# Mutations in a minibinder against a Burkholderia 2-aminoadipate transaminase

The target was 2-aminoadipate transaminase from Burkholderia, possibly a single domain of it.

Target sequence: MFEDNLARMTRTIEACFPPGTKVSRPAGGFVLWLELPKRFDSRALFDAALEQGICFAPGDIFSASRRFRHCLRLSAGHVWNEHIEDGVRCLGRLAQAQLAR

Starting minibinder: MEEIEKIKKELKRLEKILEEAIKKAEKILDSDHLQILKDEDDKKARKKIKELKRYLKLIDKVSEKMEKLERRLEKLEKKKRKRR

Computed backbone of the complex, before any changes:
Amino acid sequence: MFEDNLARMTRTIEACFPPGTKVSRPAGGFVLWLELPKRFDSRALFDAALEQGICFAPGDIFSASRRFRHCLRLSAGHVWNEHIEDGVRCLGRLAQAQLAR
Amino acid sequence: MEEIEKIKKELKRLEKILEEAIKKAEKILDSDHLQILKDEDDKKARKKIKELKRYLKLIDKVSEKMEKLERRLEKLEKKKRKRR
Repeated sequence: MFEDNLARMTRTIEACFPPGTKVSRPAGGFVLWLELPKRFDSRALFDAALEQGICFAPGDIFSASRRFRHCLRLSAGHVWNEHIEDGVRCLGRLAQAQLAR
Repeated sequence: MEEIEKIKKELKRLEKILEEAIKKAEKILDSDHLQILKDEDDKKARKKIKELKRYLKLIDKVSEKMEKLERRLEKLEKKKRKRR
């Protein structure tokens, strides 16, 4: 079940997030770390996603130097369902819209 | 107390505040918040999001203050090495 969730989330990210997005799994965690192109702003995505009822961890909070502003963390520990998949697809579309600007 | 030592002490104090604010924001984010928020939980969700935004603002303020102090510390340390 957990491995299936990671695989499903990864496939959805790869299908919906901007080209050049790197996906990794930090050791020992139930999370996926996404690194988008350097110009990406995870705080702008955070605000846009909240308007759609979606919440994620923006990467800039994980360093005092704010060096991870182009990154974000998604939890993979939840039961995979239609709403989670739709949320990830929505994040991907919003991220692509930001980078197209 | 020398200005360098005062700045280092303030940076340690701010780092502790930053770590606590990050922990509190992370705790809110690690609850079931990857899910699409629904109308039936709207009041609870709004309260949590308001609290989260307060911690994000605190993180921003503390980070900015630390960045300014770090730049000043770097200048002071560089100046002392060259002049000594």

All structures and binding effects here are computed estimates that only experiments could confirm.

## Gln35 to Ser and Lys38 to Glu

In the binder's loop, Gln35 grazed target Gly53 and His78, while Lys38 rested against target His83. The variant scored level with the starting design, which remained the baseline (the best design so far). Ser35 and Glu38 made only glancing contacts, suggesting that neither position contributed much in this pose.

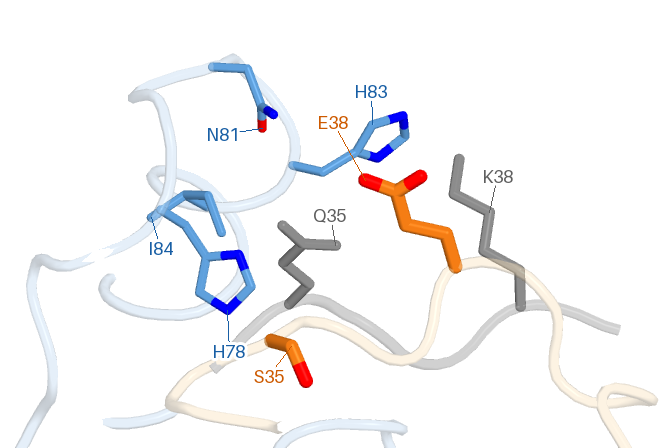
Gln35 to Ser and Lys38 to Glu near target His78 and His83, with old side chains gray, new ones orange and target residues blue. These views use one predicted model apiece and draw its polar contacts as dashes; the discussion ignores those that don't recur across predictions.

## Lys38 to Asn and Ser63 to Asp

Binder Lys38 lay against target His83, and Ser63, in the binder's second helix, brushed target Ala64 and Arg66. The prediction hardly changed, and the baseline stood. Asp63 met Arg66 without forming a salt bridge, Asn38 only skimmed His83, and binder Ile36 left target Gly87. Small gains and losses may have cancelled.

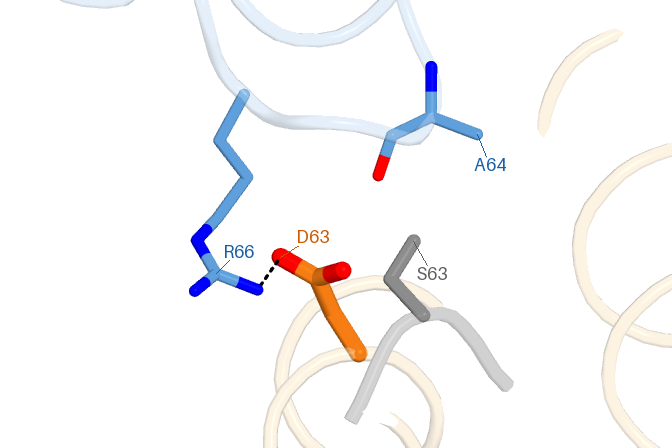
Ser63 to Asp, with target Ala64 and Arg66.

## Asp32 to Glu and Leu34 to Ala

Both loop residues faced target His78, Asp32 loosely and Leu34 closely. This variant was about as likely to bind as the baseline, by the model, and was not kept. The longer Glu32 reached His78, perhaps replacing the leucine's contact, while Ala34 grazed target Cys55 and Phe56.

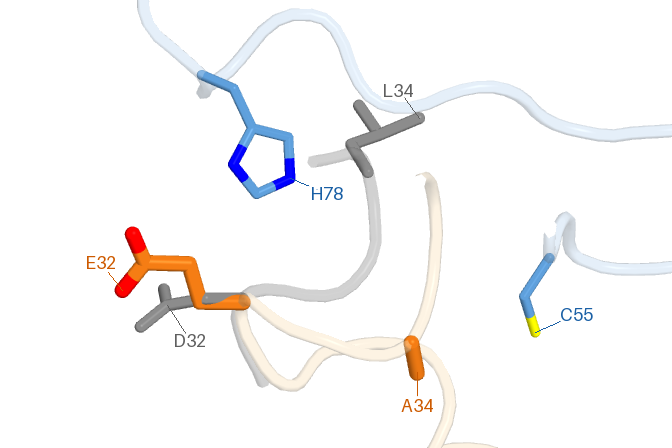
Leu34 to Ala and Asp32 to Glu near target Cys55 and His78, with the old binder laid onto the new pose.

## Lys53 to Ala and Ile59 to Pro

In the binder's second helix, Lys53 brushed target Leu50 and Ile59 lay against target Ile61. The variant was a poorer predicted binder and was dropped. The model could not place it reliably on the target. Proline lacks the amide hydrogen needed within a helix, making it the likelier cause, although neither mutation was tested alone.

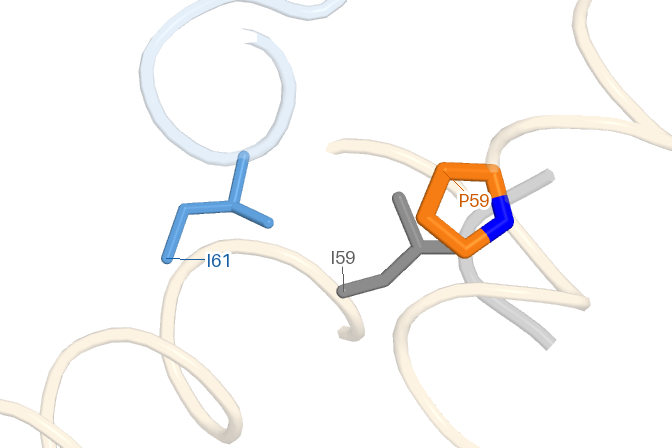
Ile59 to Pro, with target Ile61.

## Leu56 to His

Leu56, also in the second helix, sat against target Arg43 and Phe46. With histidine there, the design scored below the baseline and was set aside. Again no dependable binding arrangement emerged. A polar imidazole probably suited the phenyl ring and the arginine's hydrocarbon stem less well than leucine did.

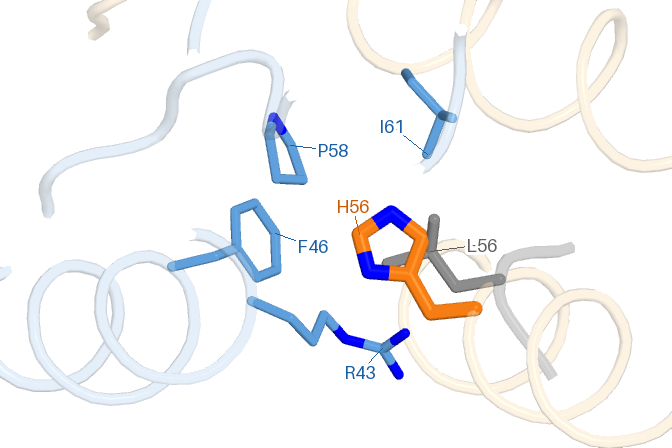
Leu56 to His, with target Arg43, Phe46, Pro58 and Ile61.

## Leu34 to Phe and Lys38 to Arg

These loop residues contacted target His78 and His83, respectively. The variant came out roughly even in the prediction, leaving the baseline in place. Arg38 preserved the His83 contact, but Phe34 only skimmed target Cys55 and His78, so its extra bulk apparently found little use.

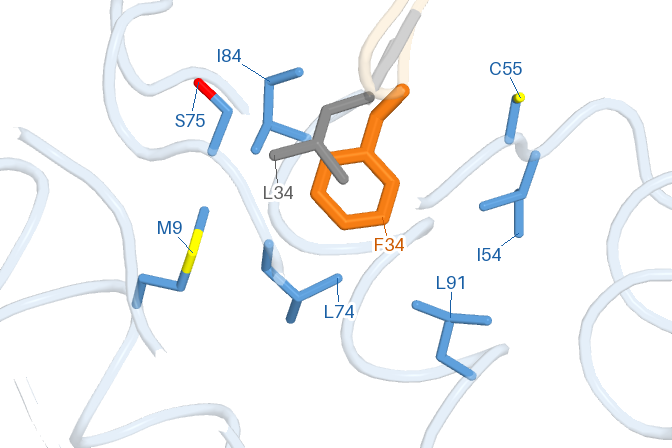
Leu34 to Phe, with target residues including Ile54, Cys55, Leu74 and Ile84.

## Ile22 to Ser and Leu37 to Phe

Ile22, in the binder's first helix, grazed target Ile61. Loop residue Leu37 lay against target Gly53 and shared a backbone hydrogen bond with it. The variant was a better predicted binder and became the baseline.

Phe37 kept that bond and extended its contacts to target Ile54 and Cys55, while Ser22 remained only lightly engaged. Binder Leu18 and Glu70 also reached target Arg66, the latter through a salt bridge. The ring's broader coverage was a plausible reason, but the two mutations could not be separated.

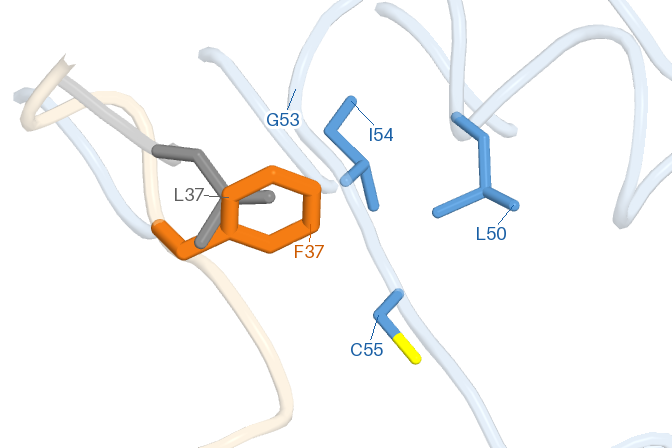
Leu37 to Phe, with target Leu50, Gly53, Ile54 and Cys55.

## Leu18 to Phe and Glu70 to Arg

Leu18 in the first helix touched target Arg66, and Glu70 in the second formed a salt bridge with it. The pair came out ahead in the prediction, and both mutations were carried forward.

Phe18 spread across the target's Ile61, Phe62, Ser63 and Ala64, whereas Arg70 gave up the bridge and merely brushed target Ala64 and Ser65. The binder's Ser63 and Met66 settled against Ala64, its Asp60 gained a backbone hydrogen bond with Arg66, and its Gln35 left target Leu74. The wider packing may have outweighed the loss of a salt bridge.

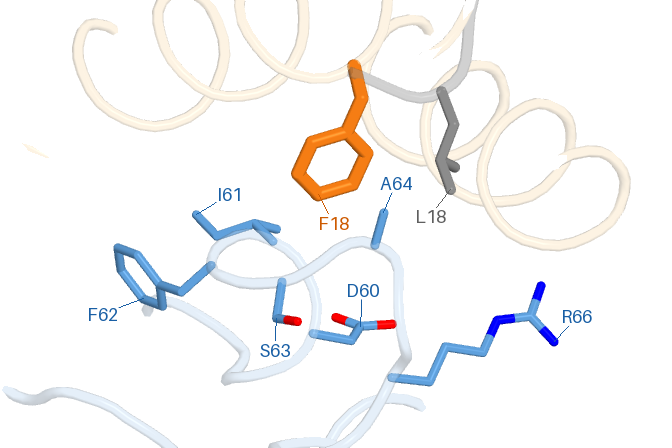
Leu18 to Phe, with the target stretch from Asp60 to Ala64 and Arg66.

## Lys38 to Gly and Asp60 to Leu

Lys38 now lay against target His83 and hydrogen-bonded to it. Binder Asp60, in the second helix, bridged to target Arg43 and bonded with Arg66, though it sat near the target's own Asp60. By the model, the variant was less likely to bind, and it was discarded.

Leu60 touched Arg66 but lost the polar interactions, and Gly38 had no lasting contact. Binder Phe37 also let go of target Gly53. Removing the repulsion between aspartates apparently did not repay these losses, and glycine may have loosened the loop.

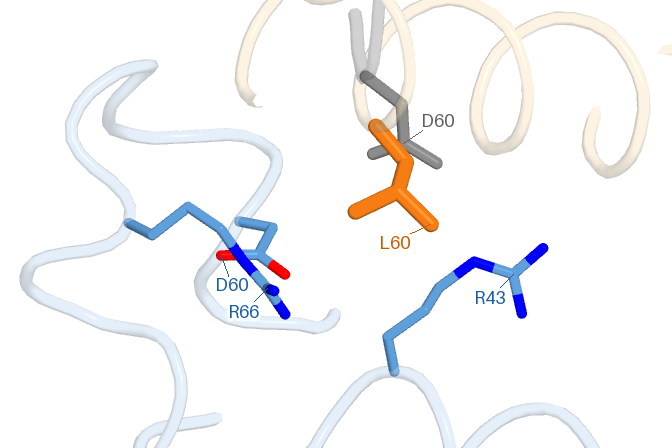
Asp60 to Leu, with target Arg43, Asp60 and Arg66.

## Phe18 to Met and Leu56 to Trp

Phe18 covered the target from Ile61 to Ala64, and Leu56 rested on target Arg43 and Phe46. This variant scored far below the baseline and was not kept.

Met18 retained only Ala64. Trp56 added target Pro58 and Ile61, but the binder shifted, and its Gln35 lost hydrogen bonds to the backbone of target Cys55 and Ser75. The indole may have been too large, or the loss of the Phe18 ring may have unseated the binder.

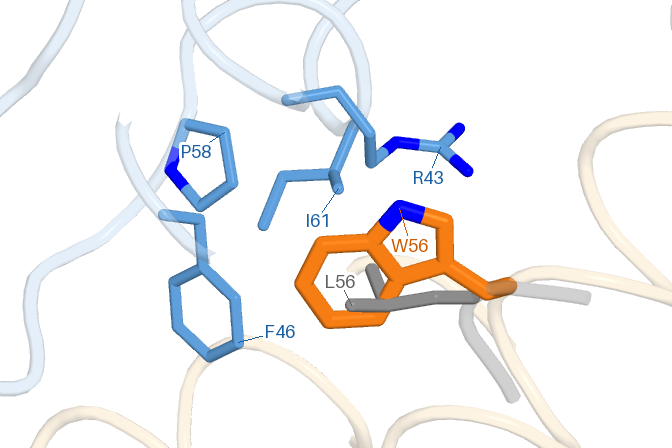
Leu56 to Trp, with target Arg43, Phe46, Pro58 and Ile61.

## Phe37 to Glu

In the baseline, Phe37 contacted target Leu50 and Gly53, with a backbone hydrogen bond to the latter. Glutamate made a poorer predicted binder, so phenylalanine stayed.

Glu37 only grazed target His83. Binder Gln35 lost its bonds to target Cys55 and Ser75, and binder Leu34 bonded to Cys55 instead. A carboxylate was probably unsuited to this nonpolar patch, and the loop rearranged.

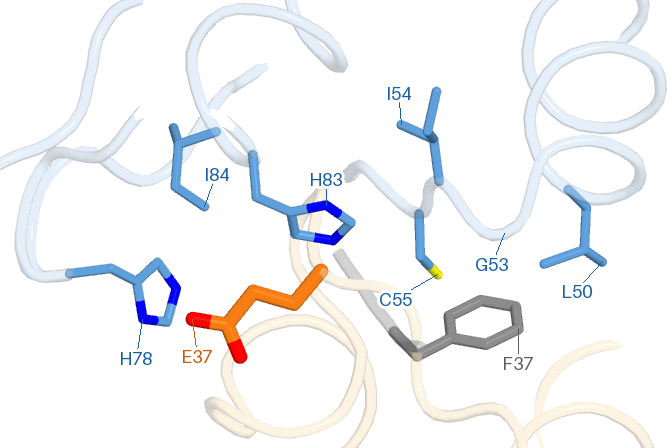
Phe37 to Glu, with target residues including Leu50, Gly53 and His83.

## Leu29 to Gln and Leu56 to Phe

Leu29, in the first helix, touched target Ala57, while Leu56 met target Arg43 and Phe46. The variant came out behind in the prediction and was dropped.

Both replacements touched more of the target, Gln29 adding Cys55 and Phe56 adding Pro58 and Ile61, so the contacts alone did not explain the result. Burial of a polar amide or crowding by the ring could have contributed.

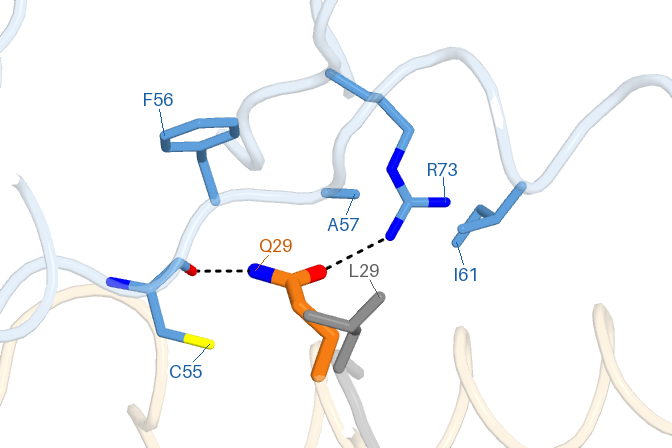
Leu29 to Gln, with target residues including Cys55, Phe56 and Ala57.

## Phe37 to Gln and Leu56 to Arg

Phe37 lay over target Leu50 and Gly53, and Leu56 over target Arg43 and Phe46. The design scored below the baseline, which was retained.

Gln37 only brushed Gly53 and lacked the backbone bond, and the neighbouring binder residues Leu34 and Ile36 lost contacts too. Arg56 stayed against Phe46 and formed a salt bridge with target Asp47. That bridge apparently could not compensate for replacing two hydrophobic side chains with polar ones.

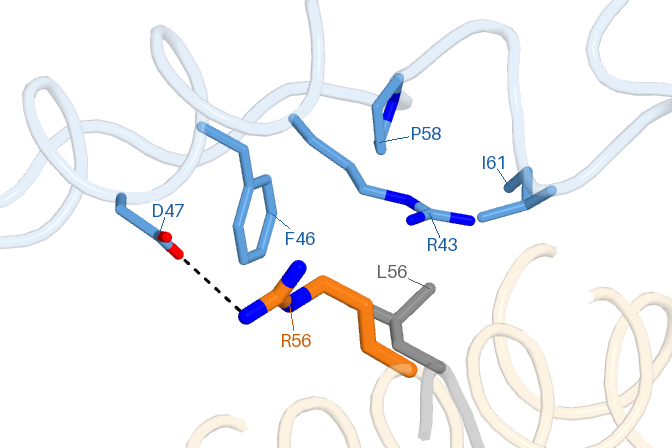
Leu56 to Arg, with target residues including Arg43, Phe46 and Asp47.

## Leu56 to Asn

This mutation altered only the leucine facing target Arg43 and Phe46. The variant was much less likely to bind, by the model, and was set aside.

Asn56 kept Arg43 but lost Phe46. Binder Asp60 switched its salt bridge from Arg43 to target Arg66 and Arg69. Since asparagine is close to leucine in size but polar, the result pointed to hydrophobic contact with Phe46 as an important part of the interface.

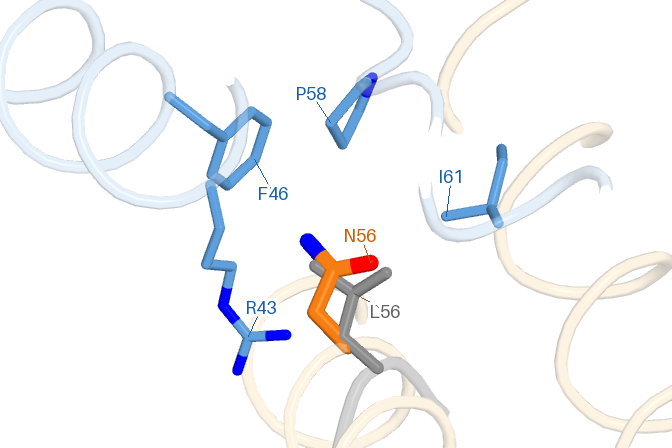
Leu56 to Asn, with target Arg43, Phe46, Pro58 and Ile61.

## Asp30 to Gly and Leu52 to Gln

Asp30, in the first helix, formed a salt bridge with target Arg73, and Leu52, in the second, leaned on target Phe46. The pair came out far behind in the prediction, and neither was kept.

Gly30 made no stable contact, while Gln52 still touched Phe46 but with a polar group. Binder Gln35 also lost its bond to target Ser75. The missing bridge, glycine's low helix propensity and the polar contact could each have played a part.

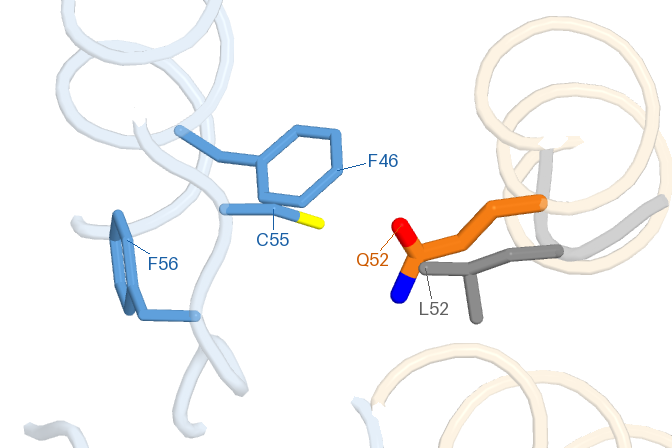
Leu52 to Gln, with target Phe46, Cys55 and Phe56.

## Ser22 to Ile and Gln35 to Lys

In this baseline, Ser22 hydrogen-bonded to the backbone of target Ile61. Gln35 lay against target Ser75 and bonded to the backbone of both Ser75 and Cys55. The variant was a much poorer predicted binder and was discarded.

Ile22 touched target Phe62 but had no hydroxyl for the bond, Lys35 lost steady contact, and binder Phe18 slipped off Ile61. The missing hydrogen bonds probably mattered. Position 35 had earlier tolerated serine, but glutamine had not then been making these bonds.

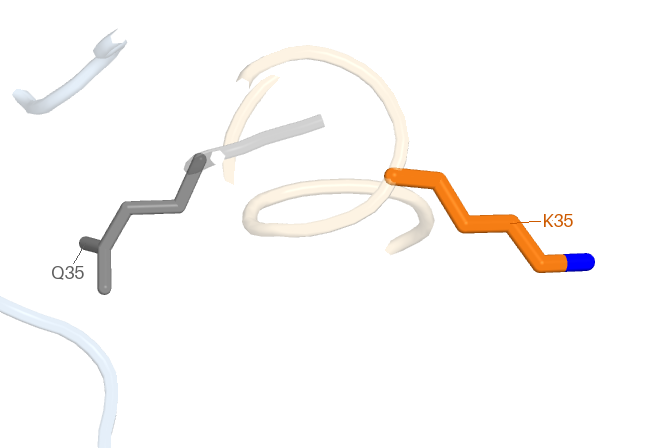
Gln35 to Lys, with the old binder laid onto the new pose and no target residue near enough to be drawn.

## Ile36 to Phe

Loop residue Ile36 sat against target Ile54 and Ile84. With this single mutation the design scored above the baseline and replaced it.

Phe36 kept both contacts, reached Gly87 and Val88 on a target helix, and gained a backbone hydrogen bond with target His83. Binder Gln35 regained target Leu74, and binder Lys53 formed a salt bridge with target Asp47. The ring probably filled a hydrophobic site that isoleucine had only partly occupied.

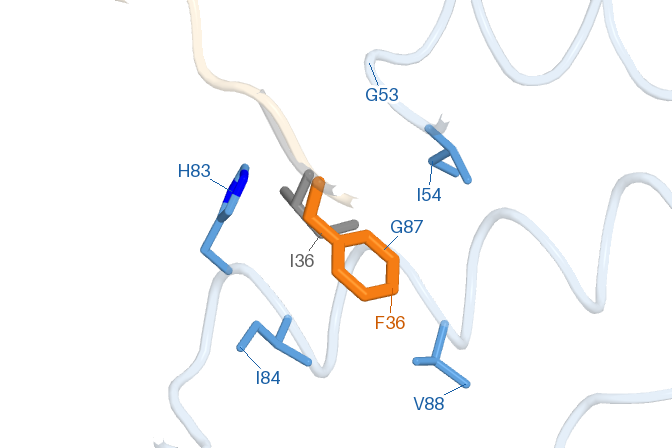
Ile36 to Phe, with target residues including Ile54, His83, Ile84, Gly87 and Val88.

## Gln35 to Lys and Ile49 to Leu

Gln35 bonded to the backbone of target Cys55 and Ser75 and lay against Leu74 and Ser75. Ile49, in the second helix, touched target Leu50. By the model this variant was less likely to bind, so the baseline stood.

Leu49 preserved its contact, but Lys35 only grazed target His78, and the bridge from binder Lys53 to target Asp47 disappeared. Lysine was the likelier cause, since both variants carrying it lost the glutamine's bonds, though it was never tested alone.

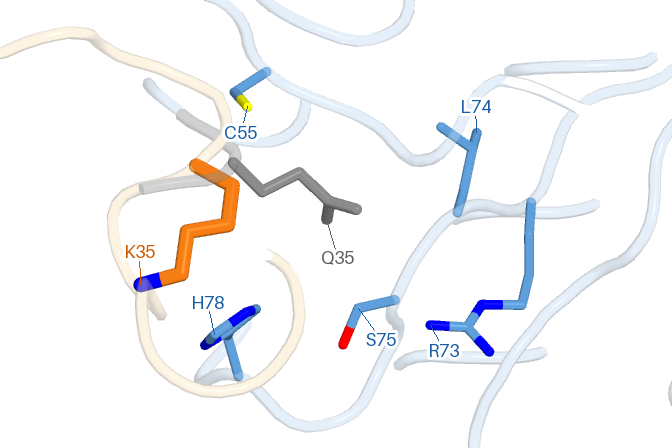
Gln35 to Lys, with target residues including Cys55, Leu74, Ser75 and His78.

## The resulting design

The best design combined Leu18 to Phe, Ile22 to Ser, Ile36 to Phe, Leu37 to Phe and Glu70 to Arg. It was a far better predicted binder than the starting design, with a confidently modelled interface.

Final sequence: MEEIEKIKKELKRLEKIFEEASKKAEKILDSDHLQFFKDEDDKKARKKIKELKRYLKLIDKVSEKMEKLRRRLEKLEKKKRKRR

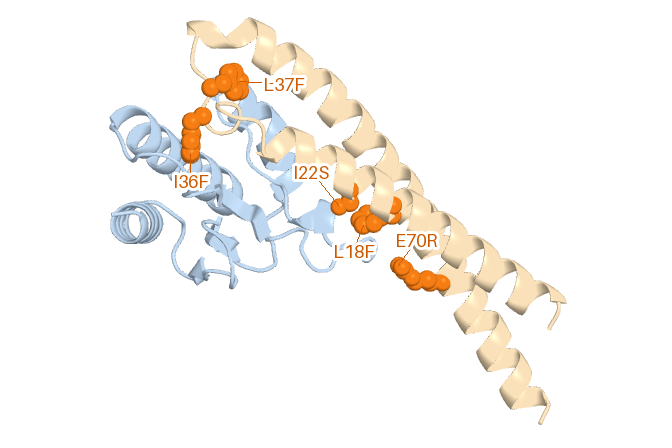
The final complex, with the target pale blue, the binder pale orange and side chains that differ from the start shown as orange spheres.

## What the predictions favored against this target

The predictions favored phenylalanine at binder position 36, against target Ile54, Ile84 and Val88; at 37, over target Gly53; and at 18, across target Ile61 to Ala64. Only at 36 was the gain isolated. Position 56 was best served by leucine against target Phe46, with hydrophobic residues at 29, 49, 52 and 59 supporting the interface.

Among the polar residues, the predictions favored keeping Gln35 and Ser22 for hydrogen bonds to the target backbone, Asp30 opposite target Arg73, and Asp60 opposite target Arg43, although the evidence came from paired mutations. Positions 32, 34, 38 and 63 tolerated substitutions in the starting design.

The predictions argued against polar side chains at 37 and 56 and, less directly, against large rings at 56, lysine at 35, and proline or glycine within the helices. Added contacts or salt bridges did not ensure a better predicted binder when hydrophobic packing or backbone hydrogen bonds were lost.